Student: The target is a bacterial SCP2 domain-containing protein: MSTFPSLDYVQALRAHCNSLEPFNKATEWADVNLVLTFGEKRFWLKVYRGQIIDVMEYLPMSNAFGYRVVVSGQEDAWRDLMSGTKSWALLSTGRITIDGDLLEANRIHEALCLLVESLADVPEEK

The starting minibinder is: DEREIRKRILRAAFRIANRFLYIIFRLYERARDEGGDDEDVERLRELFKAFFRIKFILYFLLKDN

This is the structural model for those sequences.
């Protein structure tokens, strides 16, 4: 199990996303790297052909691998999501943001939606 | 029946947002690649982001009923 925010939590999030048929379909032809930011903690995720196939903590040296999309929010925004606050409310108020390469973000729009929603389904371990 | 009408309106809004995203991206791409004014390129980028955020919100509104 996992403590938010940690690499172990992001691995659990990866496993959850990979178990969703809509996520598999939305990323079927994807070859894209993204950064998921929980306040000061950053995580790099590689999405390839239907799966999140790798995750790691994003460090200055990890920037050499590149990424196209950033999903960002402060820790409290993500914890509110995990506690039942609606994802669209967090997006409309700017508490969670998606930026980067706009074409790539739009191409994987449904996958980004499912990723954000999956935090509500991957509970923090006590 | 109001729920069905609401869903139809949201689906139409989603399709319209997608059409605008396509148009805005093409204008942005042209301005960026053909040496357009930096301010105009940034305005088009911000417009794309606004419609992308709307599309994201509409997706969740349709999903949540």
């Amino acid at each position: 199990m996992s403590t938010f925010p940690s690499l172990d939590y992001v691995q659990a999030l990866r496993a959850h996303c990979n178990s969703l048929e809509p996520f598999n379909k939305a990323t079927e032809w994807a070859d894209v790297n993204l950064v998921l930011t929980f306040g000061e903690k950053r995580f790099w995720l590689k999405v390839y052909r239907g799966q999140i196939i790798d995750v790691m903590e994003y460090l200055p040296m990890s920037n050499a691998f590149g990424y196209r999309v950033v999903v960002s929010g402060q820790e409290d925004a993500w914890r509110d999501l995990m506690s039942g606050t609606k994802s669209w409310a967090l997006l409309s108020t700017g508490r969670i943001t998606i930026d980067g390469d706009l074409l790539e973000a739009n191409r994987i729009h449904e996958a980004l939606c499912l990723l954000v929603e999956s935090l509500a389904d991957v509970p923090e371990e006590k | 029946d109001e729920r069905e009408i609401r869903k139809r309106i949201l689906r139409a809004a989603f399709r319209i947002a997608n059409r605008f995203l396509y148009i805005i991206f093409r204008l942005y791409e042209r301005a960026r690649d053909e040496g357009g004014d930096d301010e105009d390129v940034e305005r088009l980028r911000e417009l794309f982001k606004a419609f992308f955020r709307i599309k994201f919100i509409l997706y969740f509104l349709l999903k949540d009923n």

Every structure and outcome here is computed, and none is measured.

Should changing the binder's Arg53 to Gln and Phe56 to Met go into affinity maturation?

Tutor: Yes, the pair is predicted to boost binding, and this candidate becomes the reference. Arg53 rested against the target's Leu91, whereas Gln hydrogen-bonds to its backbone. Flexible Met56 keeps most of Phe's hydrophobic contacts, trading the target's Val116 for His109. Either change could be responsible.

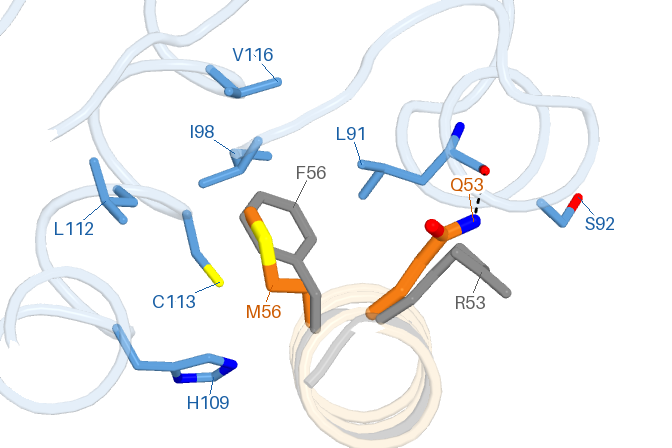
Arg53 to Gln and Phe56 to Met near target Leu91, Ile98 and His109, with old side chains gray, new ones orange and target residues blue. Only one of the repeated predictions is pictured each time, with dashes for its possible hydrogen bonds; the description keeps to bonds found in a majority of the models.

Student: True or false: Phe14 to Leu with Arg45 to His strengthens binding.

Tutor: False; predicted binding weakens. Leu14 loses touch with the target's His109. His45 gives up Arg's salt bridge to target Asp99, backbone hydrogen bond to Gly100 and contact with Leu102, probably because it is shorter and mostly uncharged.

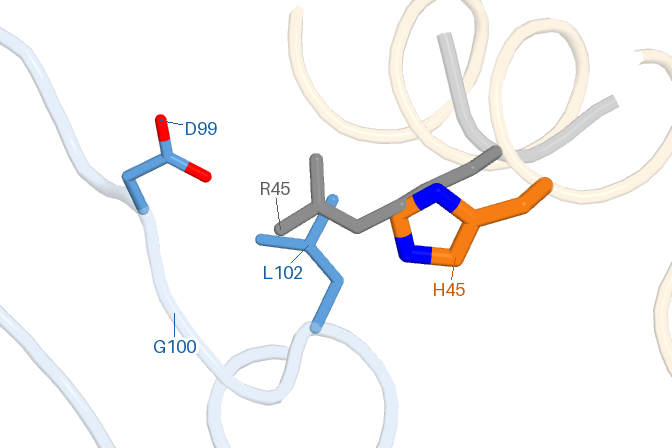
Arg45 to His beside target Asp99, Gly100 and Leu102.

Student: Is Phe52 to Ser with Lys63 to Val better, worse or a tie?

Tutor: Far worse, with no reliable bound structure predicted. Phe52 covered the target's Ile98, Ala105, Asn106 and His109, and Lys63 paired with its Glu117. Losing both hydrophobic bulk and a charge may be too much.

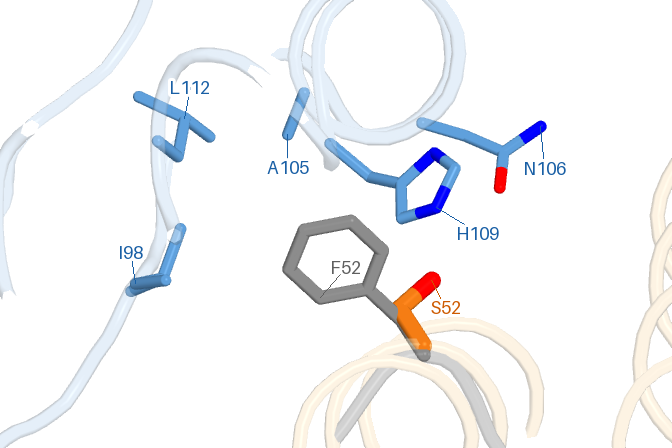
Phe52 to Ser near target Ile98, Ala105, Asn106 and His109.

Student: What would you anticipate from Ile57 to Thr?

Tutor: A decline in predicted binding. Thr still meets the target's Trp88 and Ser92 but loses Leu91, suggesting that this patch prefers a larger, nonpolar partner.

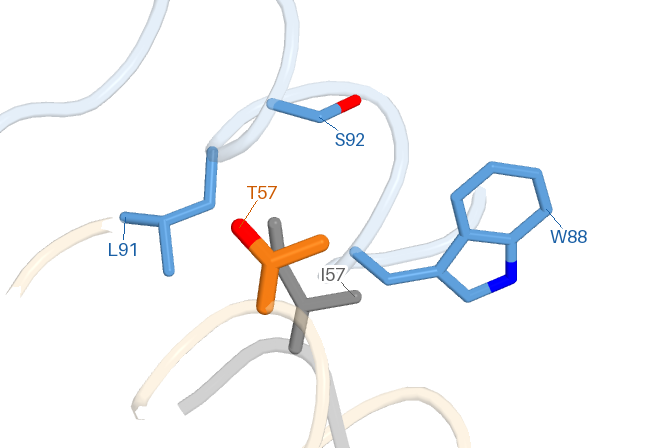
Ile57 to Thr by target Trp88, Leu91 and Ser92.

Student: Should Phe60 to Leu with Leu61 to Met go forward?

Tutor: Yes, modelled binding improves, making this the reference. Leu60 keeps the target's Ser87, Trp88, Cys113 and Glu117 but releases Leu91 and Val116, while Met61 takes over Leu's contact with Trp88. Binder Asp64 gains a salt bridge to target Lys86, and binder Lys63 loses its own to Glu117. The helix end may sit more comfortably, though neither change can be credited alone.

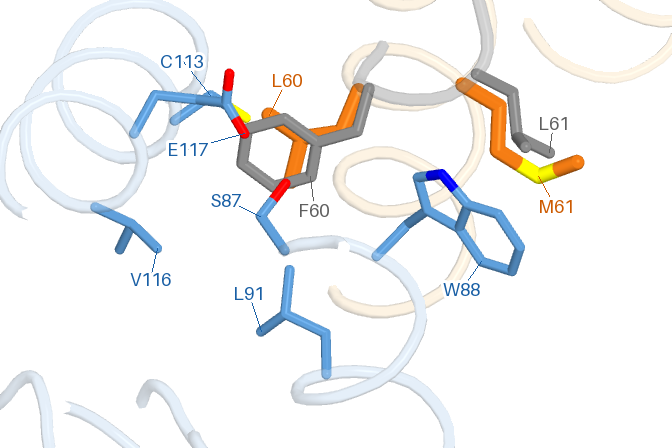
Phe60 to Leu and Leu61 to Met around target Ser87, Trp88, Cys113 and Glu117.

Student: True or false: Leu60 to Val strengthens binding.

Tutor: False; predicted binding falls sharply. Val retains the target's Trp88 and Cys113 but misses Ser87 and Glu117. It seems too short for the site, and its branching near the backbone suits a helix less well.

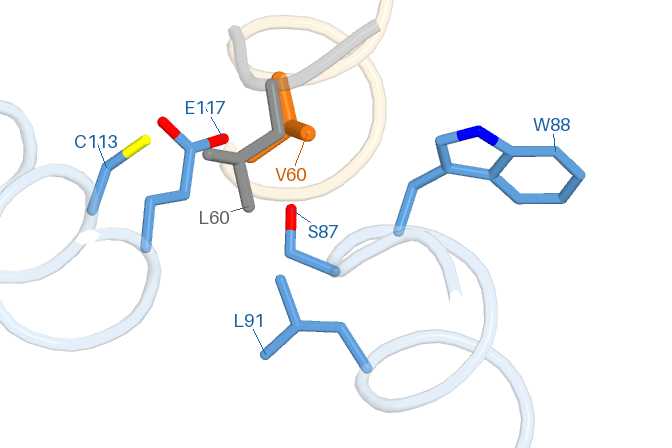
Leu60 to Val among target Ser87, Trp88, Cys113 and Glu117.

Student: How would you tag Phe14 to Glu with Phe25 to Asp?

Tutor: A predicted tie, so the reference stays. Glu14 only grazes the target's His109, which Phe leaned on, and Asp25 still meets its Leu103. These first-helix rings apparently contribute little.

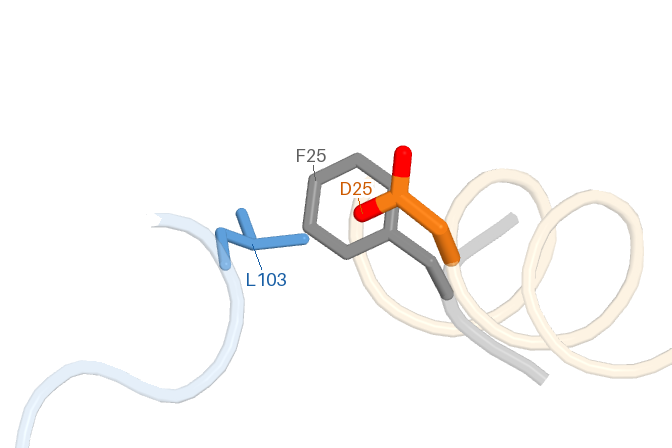
Phe25 to Asp next to target Leu103.

Student: What if we try Asp38 to Pro with Lys63 to Arg?

Tutor: Expect an improvement; this becomes the reference. Arg63 keeps Lys's contact with the target's Leu114 and restores the salt bridge to Glu117, plausibly through its longer reach. Neither Asp nor Pro at binder position 38 steadily contacts the target, although an indirect contribution remains possible.

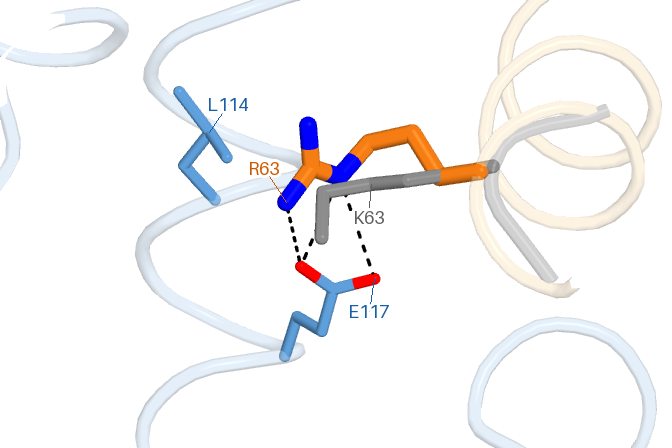
Lys63 to Arg beside target Leu114 and Glu117.

Student: Does Phe52 to Leu with Leu60 to Asn belong in the maturation round?

Tutor: No, the pair is predicted to undermine binding. Leu52 keeps the target's Ala105 and Asn106 but drops Ile98 and His109. Asn60 hydrogen-bonds to target Ser87, yet both it and binder Met61 lose contact with Trp88. Either loss might matter.

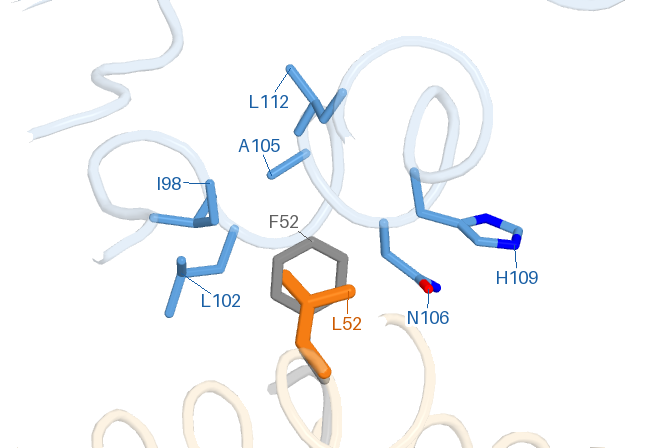
Phe52 to Leu near target Ile98, Ala105, Asn106 and His109.

Student: True or false: Phe52 to Leu alone strengthens binding.

Tutor: True, predicted binding improves, and this is now the reference. Leu again keeps only the target's Ala105 and Asn106, so the contacts don't explain the gain. The result does implicate Asn60 in the previous decline.

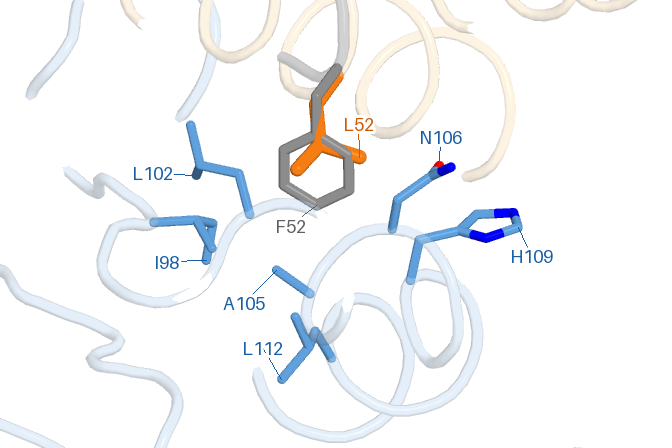
Phe52 to Leu with target Ala105, Asn106 and their neighbors.

Student: Better, worse or tie for Phe48 to Tyr with Tyr59 to Phe?

Tutor: A tie in the predictions, so neither is kept. Tyr48 retains the target's Leu102 and Asn106, adding a hydrogen bond to Asn106 and contact with Leu103. Phe59 lies against target Glu110 and Cys113, as Tyr did. An extra hydrogen bond may merely replace one to water.

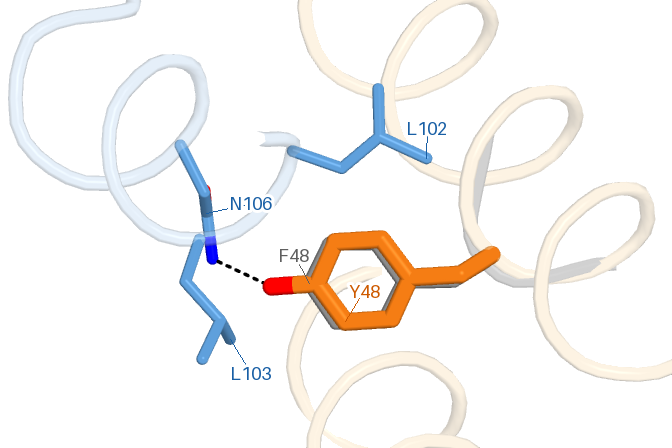
Phe48 to Tyr by target Leu102, Leu103 and Asn106.

Student: What would you expect from Phe25 to Asp with Tyr59 to Phe?

Tutor: Essentially no change in modelled binding. Binder position 25 still meets the target's Leu103, and position 59 its Glu110 and Cys113. Tyr59's hydroxyl looks dispensable.

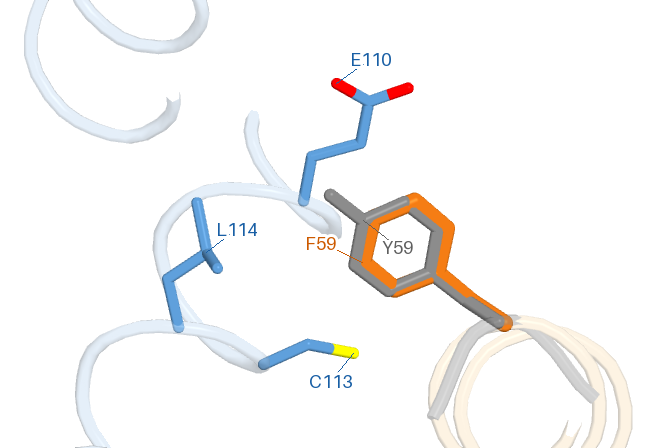
Tyr59 to Phe beside target Glu110, Cys113 and Leu114.

Student: Should Phe25 to Asp go forward by itself?

Tutor: It is optional, since predicted binding is unaffected, and the reference keeps Phe. Asp only brushes the target's Leu103, so Phe's firmer contact there seems peripheral.

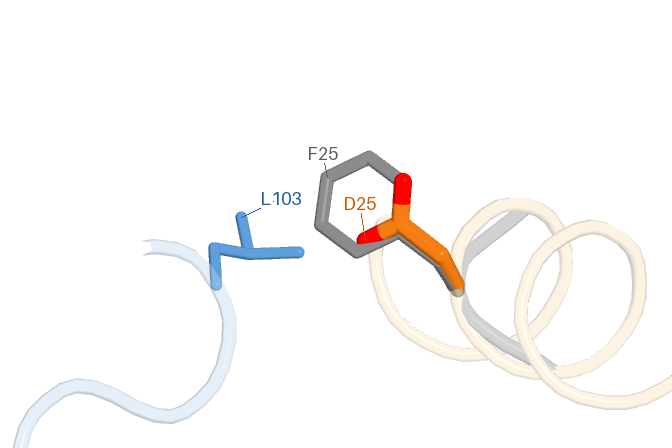
Phe25 to Asp near target Leu103.

Student: True or false: Lys55 to Asn strengthens binding.

Tutor: False; predicted binding gets much weaker. Lys lies along the target's His109 and hydrogen-bonds to its Asn106. The shorter Asn forms a hydrogen bond to His109 instead, apparently a poor substitute.

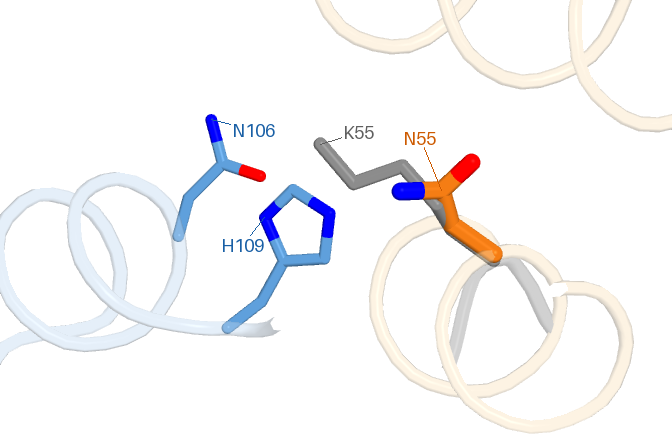
Lys55 to Asn by target Asn106 and His109.

Student: And your tag for Phe14 to Ile with Lys55 to Arg?

Tutor: Worse, by prediction. Ile14 loses Phe's faint contact with the target's His109. Arg55 keeps Lys's contacts and adds a hydrogen bond to His109, so the contacts offer no clear explanation. Its bulkier tip may fit less well, but Ile14 could also be responsible.

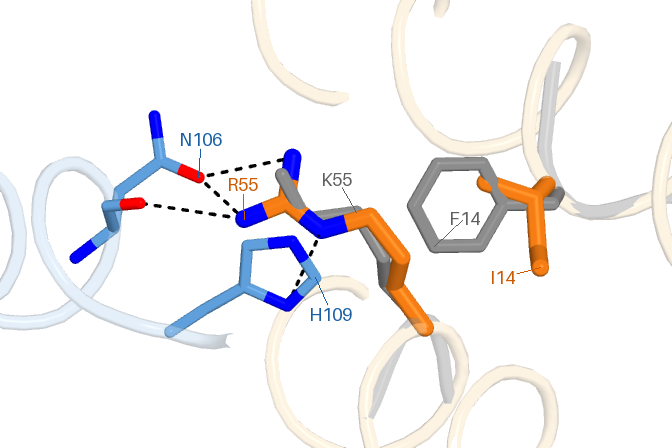
Lys55 to Arg and Phe14 to Ile near target Asn106 and His109.

Student: What outcome would you anticipate for Leu21 to Ser with Leu60 to Asn?

Tutor: A large predicted decline. Ser21 gives up a marginal contact with the target's Asn106. Asn60 hydrogen-bonds to target Ser87 but loses Glu117, as does binder Arg63. This again suggests that a polar residue suits position 60 poorly, though Ser21 may contribute.

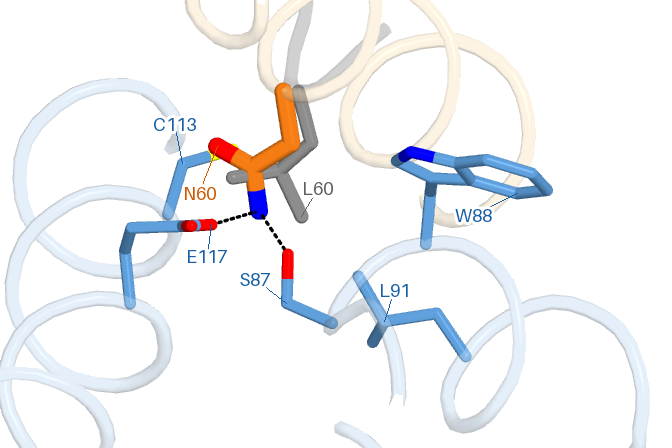
Leu60 to Asn among target Ser87, Trp88, Cys113 and Glu117.

Student: Should Met56 to Arg with Asp64 to Thr go into maturation?

Tutor: No, predicted binding suffers badly. Arg56 hydrogen-bonds to the backbone of the target's Ile98 but loses His109 and Leu112, and a charge in this hydrophobic patch is probably costly. Thr64 forfeits the salt bridge to target Lys86, and binder Arg45 also loses its contacts.

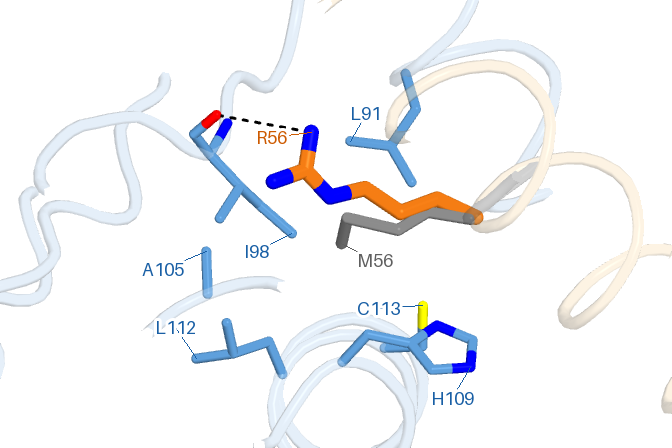
Met56 to Arg near target Ile98, His109, Leu112 and Cys113.

Student: Which design is best overall?

Tutor: The reference last updated by Phe52 to Leu, which also carries Pro38, Gln53, Met56, Leu60, Met61 and Arg63. It is predicted to bind far better than the starting design, with a confidently modelled interface.

Its sequence is: DEREIRKRILRAAFRIANRFLYIIFRLYERARDEGGDPEDVERLRELFKAFLQIKMILYLMLRDN

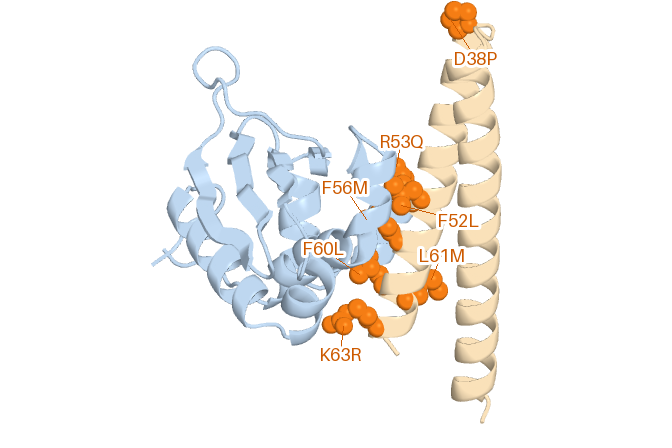
The final complex, with the target pale blue, the binder pale orange and changed side chains as orange spheres.

Student: What does this target want from a binder?

Tutor: The predictions favor a second helix carrying medium-sized hydrophobic side chains: Leu52 against the target's Ala105 and Asn106, Met56 against Ile98 and Leu112, Ile57 against Leu91, and Leu60 and Met61 against Trp88. Aromatic rings at binder positions 48 and 59 flank them, while Phe25 on the first helix appears to matter little.

They also favor Lys55 reaching the target's Asn106, and complementary charges around the edge: binder Arg45 and Lys49 for target Asp99, Arg63 for Glu117, and Asp64 for Lys86. Several of these preferences come from paired changes or contacts alone, and so are less certain.

They disfavor shortening binder residues 55, 57 or 60, putting polar or charged groups in the hydrophobic center, and trading a snug fit for an extra hydrogen bond.